Side-chain choices for a nanobody against a DUF503 protein

How does a binder grip a surface that mixes charged side chains, small nonpolar patches and exposed backbone? That is the problem posed by this helix-and-strand site on a DUF503 domain-containing protein from Actinomycetota.

Target sequence: MSAGYVGILTVELHFPEAGSLKGKRKYVKSAKAQLQQRFGASVAEVDHHELWQRSRLTLSCVARDHRELLQLLDGAERYLAGQEFELAGVEREIVSLDDSL

Starting nanobody: QVQLVESGGGLVQAGGSLRLSCAASGFTSSDYTMAWFRRAPGKEREFVAAISGSSDWTYYTDSVKGRFTISRDHAKNTVSLQMNSLRPEDTAVYYCAAIDRNRVTRNPEEYDYWGQGTRVTVSA

A model of the two together, with the target as the first chain:
Amino acid sequence: MSAGYVGILTVELHFPEAGSLKGKRKYVKSAKAQLQQRFGASVAEVDHHELWQRSRLTLSCVARDHRELLQLLDGAERYLAGQEFELAGVEREIVSLDDSL
Amino acid sequence: QVQLVESGGGLVQAGGSLRLSCAASGFTSSDYTMAWFRRAPGKEREFVAAISGSSDWTYYTDSVKGRFTISRDHAKNTVSLQMNSLRPEDTAVYYCAAIDRNRVTRNPEEYDYWGQGTRVTVSA
Repeated sequence: MSAGYVGILTVELHFPEAGSLKGKRKYVKSAKAQLQQRFGASVAEVDHHELWQRSRLTLSCVARDHRELLQLLDGAERYLAGQEFELAGVEREIVSLDDSL
Repeated sequence: QVQLVESGGGLVQAGGSLRLSCAASGFTSSDYTMAWFRRAPGKEREFVAAISGSSDWTYYTDSVKGRFTISRDHAKNTVSLQMNSLRPEDTAVYYCAAIDRNRVTRNPEEYDYWGQGTRVTVSA
């Protein structure tokens, strides 16, 4: 049974130019919206909520095709790496559901 | 047995170039995220550049962006660091390091494998 693929990125973001928690939240809100809009990602801030210059996001994408999933994850990573903030760390996990179902 | 061996270090005048190479044995370098770190005299190891094993995307510390280029040669199983427009503050021992292909991090303590280092000296 083919059930597709789930891809997960956990990313560490650093905002050296943020001068307030409000300033950081603007960057985080924008990044979440863009990840959702561009890549269909489900996105949550999972750590560093009260730090001015750091955030950890976890995002997930699903696709039928492994290659399509890799394109989505690669696109999301490249988008984050090209922003004004620093992409300080990335962890990727891919789960194939074909063998589980 | 996993081994990383750096080469290409030396003495160069400011404004010059060097190309460092890291030969990997005991594994295929594309199965890992590969990174370069450096340690200046009296300082901690600091992140220089990485190339993701998953995405092949490249990462740089701000002070080297536009001057250094990390690249991977799959046929030779090597990772290189092309260093242009060198400055005296680039003087350090440069280390090649490896971590799981699904991670990229600027924290040296998270890397599993390390080379012995190659010395780069940039004179004024």

All structures and outcomes here are model predictions, not experimental results. Numbering runs sequentially along each chain. The binder's CDR2 loop meets the target's helix and nearby strand residues, while CDR3 lies along the strand from E86 to R92.

Round 1. Is T to W at position 105, in the binder's CDR3, worth making?

Result: Probably not; binding is predicted to fall sharply. Threonine only grazes target A88, and with tryptophan the binder cannot be placed reliably. The large ring may lack room.

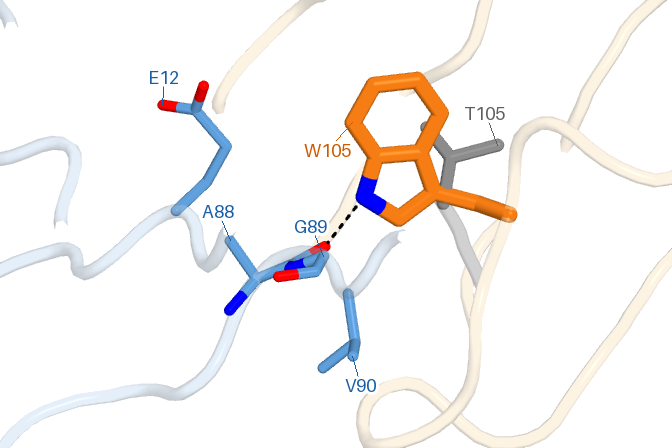
T to W at position 105 near target A88, G89 and V90, with the old side chain gray, the new one orange and target residues blue. Only one of the repeated predictions is pictured each time, with dashes for its possible hydrogen bonds; the text counts only contacts that most of the models share.

Round 2. How would S to N at position 55, in CDR2, change engagement with the target?

Result: It greatly weakens predicted engagement. Serine hydrogen-bonds to target E77, whereas the variant has no dependable pose. Asparagine can also donate a bond, but may be too long here.

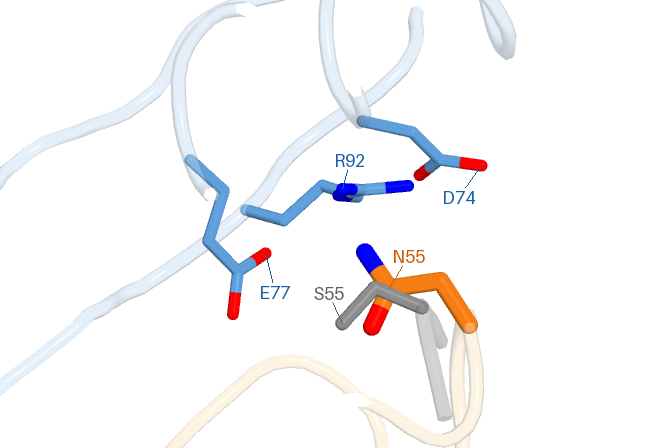
S to N at position 55, overlaid on the earlier pose, with target D74, E77 and R92.

Round 3. If built, would a variant with T to S at position 105 beat the best design so far?

Result: Most likely, yes; predicted binding improves, and S105 is kept. Threonine brushes target A88, and serine brushes both A88 and G89. Shedding a methyl group may let the loop settle against the strand.

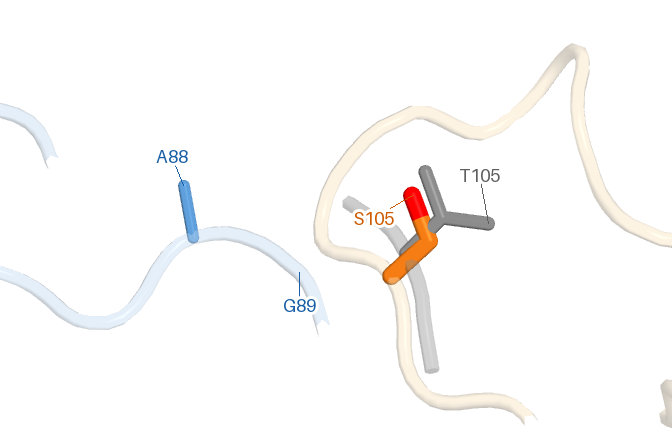
T to S at position 105, with target A88 and G89.

Round 4. True or false: N to S at position 102, in CDR3, makes a weaker binder.

Result: True, it is predicted to be far weaker. Asparagine rests against target R92, and their backbones share a hydrogen bond. Serine gives no trustworthy pose, perhaps because it is too short to preserve that packing.

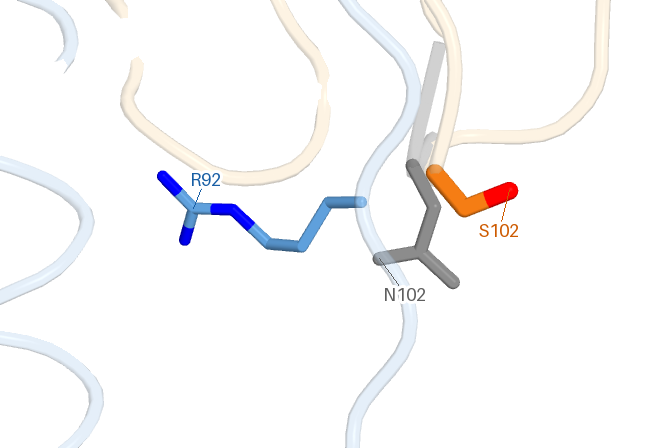
N to S at position 102, with target R92.

Round 5. Is T to P at position 58, in CDR2, worth pursuing?

Result: Yes, it is predicted to bind better, and P58 joins S105. Neither threonine nor proline touches the target steadily, so contacts do not explain the gain. Proline may stiffen the backbone between binder residues W57 and Y59.

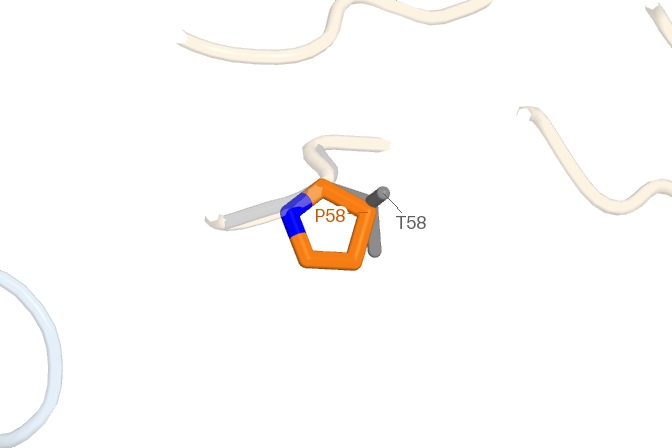
T to P at position 58, with no target residue close enough to draw.

Round 6. After N to D at position 102, does the binder hold the target more or less avidly?

Result: Far less avidly, the model predicts. Aspartate might seem a natural partner for target R92, yet asparagine's packing and backbone bond give way to an uncertain pose. The neutral amide may matter here.

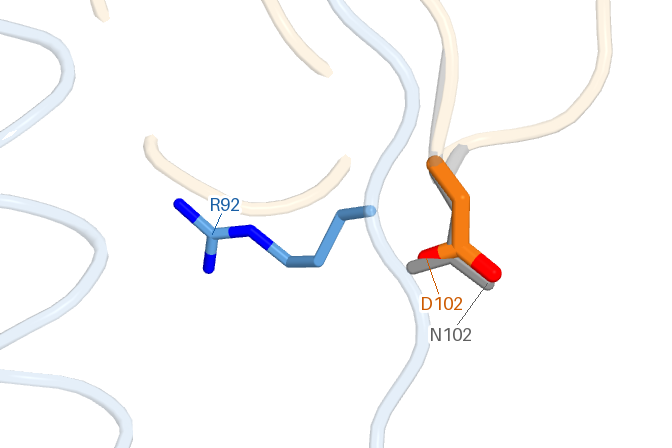
N to D at position 102, overlaid on the earlier pose, with target R92.

Round 7. Consider Y to K at position 59, in CDR2. Is it worth it?

Result: Probably not; a large loss of binding is predicted. Tyrosine hydrogen-bonds to target E77 and lies against E77 and L87. Lysine yields no reliable complex, suggesting that a complementary charge cannot replace the ring and its hydroxyl.

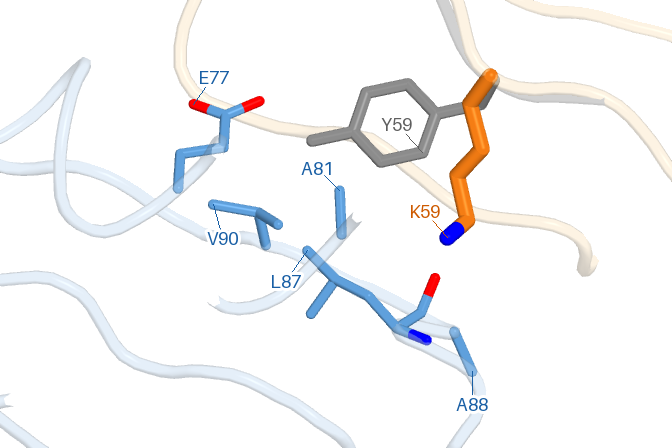
Y to K at position 59, overlaid on the earlier pose, with target E77, A81 and L87.

Round 8. What does S to R at position 54, in CDR2, do to engagement?

Result: Modelled engagement becomes much weaker. Serine sits against target R92, while the variant finds no settled placement. A second arginine there may bring both crowding and charge repulsion.

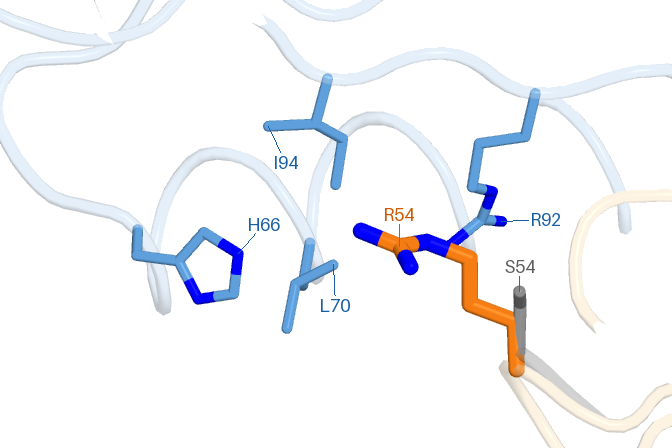
S to R at position 54, overlaid on the earlier pose, with target H66, L70, R92 and I94.

Round 9. Would V to F at position 104, in CDR3, outdo the best design so far?

Result: Most likely, yes, by a wide predicted margin, and F104 is carried forward. Valine offers only a backbone hydrogen bond to target V90. Phenylalanine keeps it and also packs against A88, G89 and V90. Glycine has no side chain, so it plausibly leaves an open surface for a flat ring.

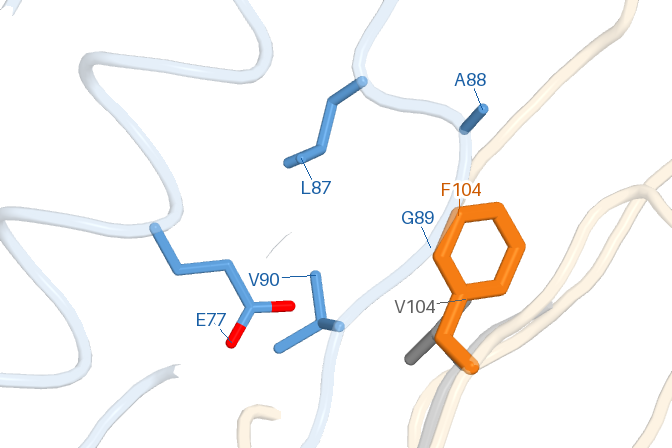
V to F at position 104, with target A88, G89 and V90.

Round 10. True or false: F to N at position 104 makes a stronger binder.

Result: False; predicted binding drops steeply. The backbone bond to target V90 survives, but the ring's packing disappears, which probably drives the loss. Binder S55 also loses its bond to target E77. New contacts from binder S55 to target D74 and binder Y59 to target A81 do not compensate.

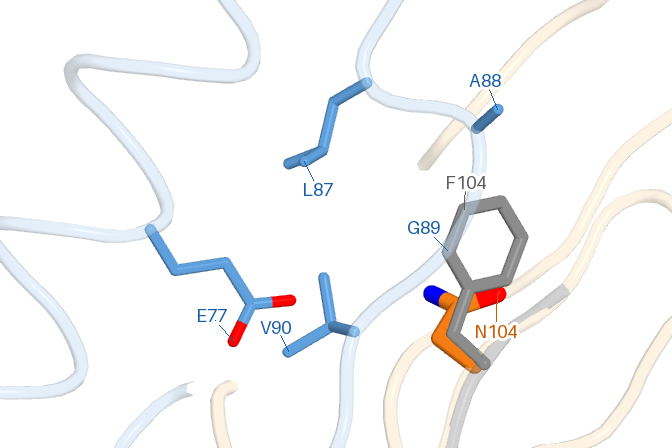
F to N at position 104, with target E77, A88, G89 and V90.

Round 11. Does W to P at position 57, in CDR2, merit pursuing?

Result: No, it is expected to bind far worse. Tryptophan covers R78 and A81 on the target helix, and proline leaves the pose in doubt. Both the lost surface and a constrained backbone could contribute.

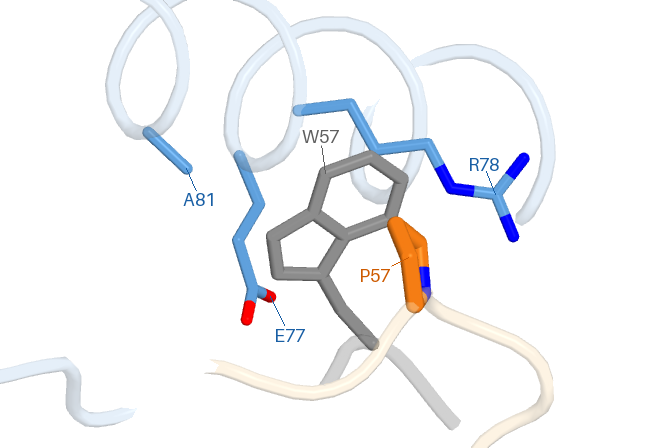
W to P at position 57, overlaid on the earlier pose, with target E77, R78 and A81.

Round 12. After S to N at position 54, is binding more or less avid?

Result: Less avid, by prediction. Asparagine touches target R92 as serine does, but neighbouring binder S55 loses its hydrogen bond to target E77. The larger side chain may nudge the loop.

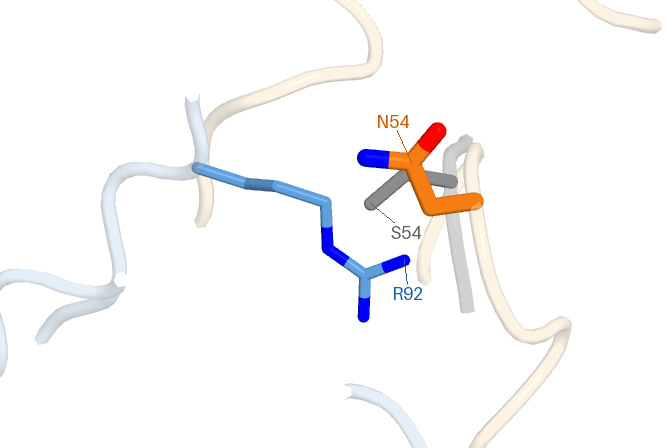
S to N at position 54, with target R92.

Round 13. Is Y to D at position 59 a worthwhile substitution?

Result: Probably not; computed binding falls a long way, with no credible pose. Aspartate lacks the ring that meets target L87, and would put negative charge near E77, tyrosine's hydrogen-bond partner.

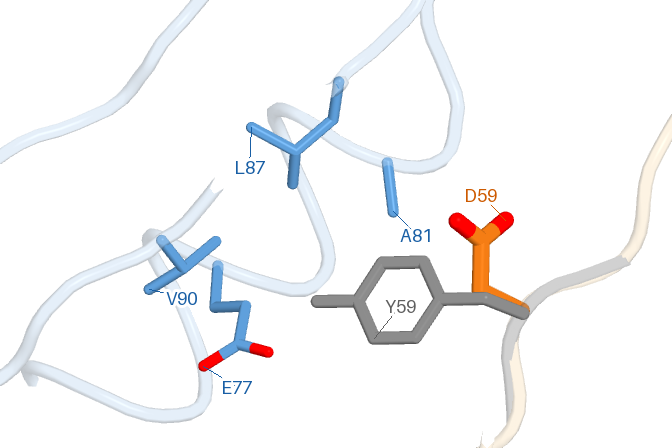
Y to D at position 59, overlaid on the earlier pose, with target E77, A81 and L87.

Round 14. How would F to L at position 104 alter engagement?

Result: Predicted engagement weakens greatly. Leucine retains the backbone bond to target V90 but loses the packing along A88 to V90, and binder W57 parts from target A81. Being hydrophobic is apparently not enough.

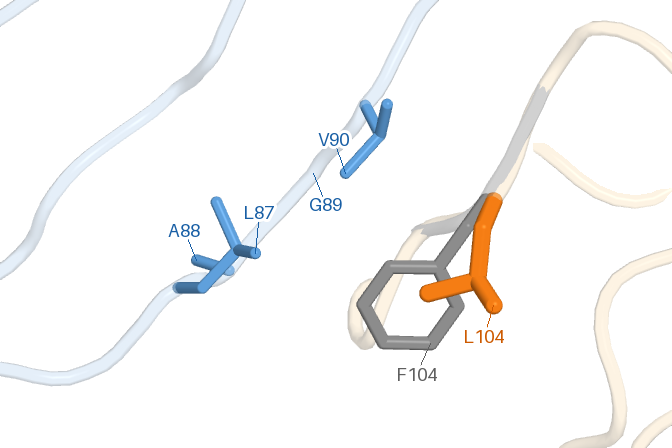
F to L at position 104, with target L87, A88, G89 and V90.

Round 15. If built, would a variant with S to I at position 105 beat the best design so far?

Result: Probably not; it is predicted to fall far short. Serine lightly touches target A88 and G89, while isoleucine gives no clear placement. Together with tryptophan and threonine, this suggests that space here is tight.

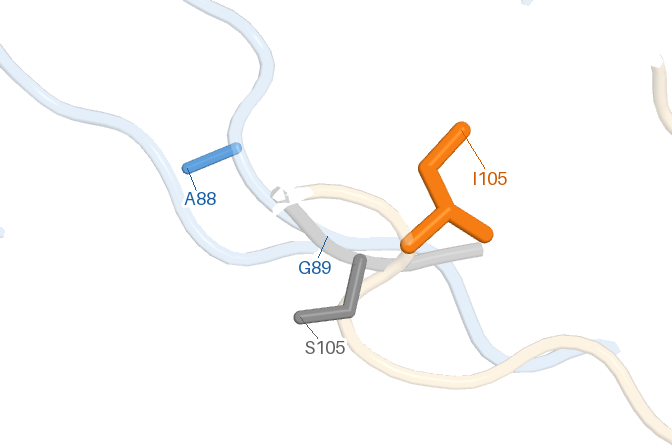
S to I at position 105, overlaid on the earlier pose, with target A88 and G89.

Round 16. True or false: Y to L at position 59 weakens binding.

Result: True, and the predicted loss is large. Leucine only skims target A81 and L87 and cannot make tyrosine's hydrogen bond to E77. Binder S54 and S55 also lose their contacts with target R92 and E77, so tyrosine may anchor the whole loop.

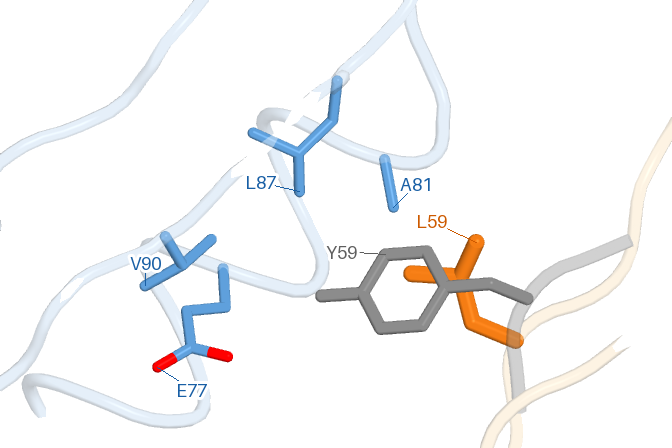
Y to L at position 59, with target E77, A81 and L87.

Round 17. Is S to E at position 55 worth taking further?

Result: No, modelled binding is far worse. The pose shifts, and glutamate hydrogen-bonds to target Y5 and H66 instead of serine's partner, E77. Binder S54 leaves target R92, and binder W57 leaves target A81. Repulsion from E77 is a plausible cause.

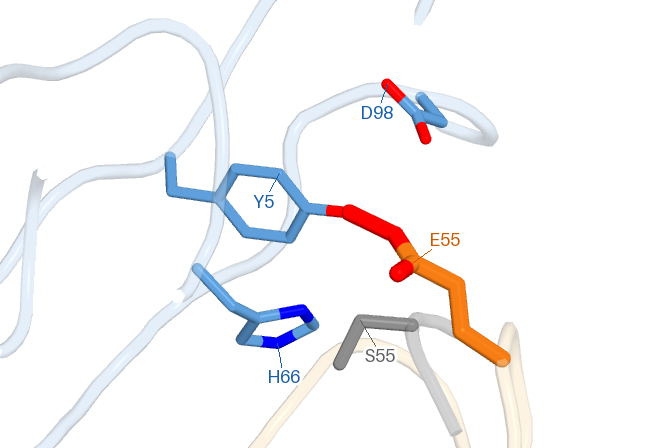
S to E at position 55, with the old binder overlaid on the new pose near target Y5, H66 and D98.

Round 18. After F to W at position 104, does the nanobody bind more or less avidly?

Result: Less avidly, in the prediction. Tryptophan keeps phenylalanine's contacts, reaches target L87 and hydrogen-bonds to E77. However, binder S55 loses its own bond to E77, and binder W57 loses contact with target A81. The larger ring seems to gain contacts at CDR2's expense.

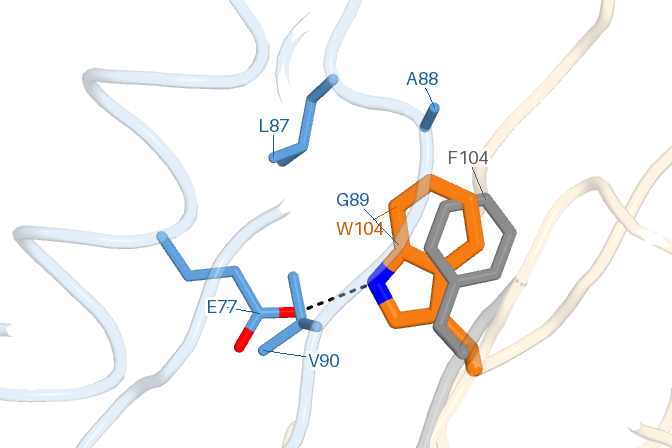
F to W at position 104, with target E77 and L87 through V90.

The best design overall comes from round 9 and combines T to P at position 58, V to F at position 104 and T to S at position 105. It is predicted to bind far better than the start, with a confidently modelled interface.

Final sequence: QVQLVESGGGLVQAGGSLRLSCAASGFTSSDYTMAWFRRAPGKEREFVAAISGSSDWPYYTDSVKGRFTISRDHAKNTVSLQMNSLRPEDTAVYYCAAIDRNRFSRNPEEYDYWGQGTRVTVSA

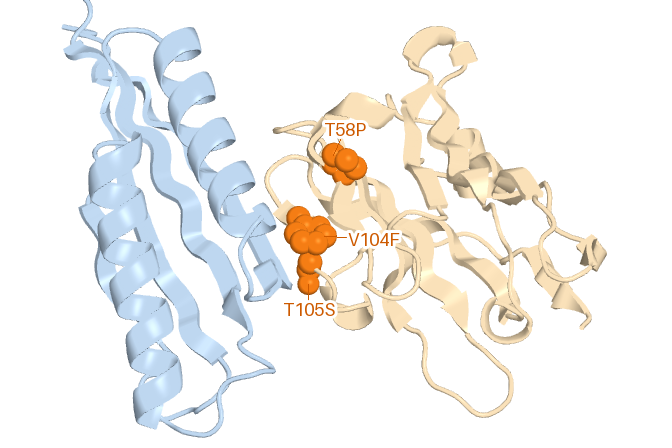
The final complex, with the target pale blue, the binder pale orange and side chains that differ from the start as orange spheres.

What does this target want from a binder? Along its strand, the predictions favor backbone pairing, with binder N102, F104 and R106 bonded to target R92, V90 and A88 respectively. They prefer asparagine at 102, a phenyl ring at 104 and a small serine at 105. Binder R103 meets target E91 and binder R106 forms a salt bridge with target E86, though neither position is varied here.

In CDR2, the predictions favor serine at 54 beside target R92, serine at 55 and tyrosine at 59 to hydrogen-bond to target E77, tryptophan at 57 against the helix, and proline at 58. They argue against bulk at 54, 55 or 105, acidic side chains at 55, 59 or 102, and removing the aromatic ring at 57, 59 or 104.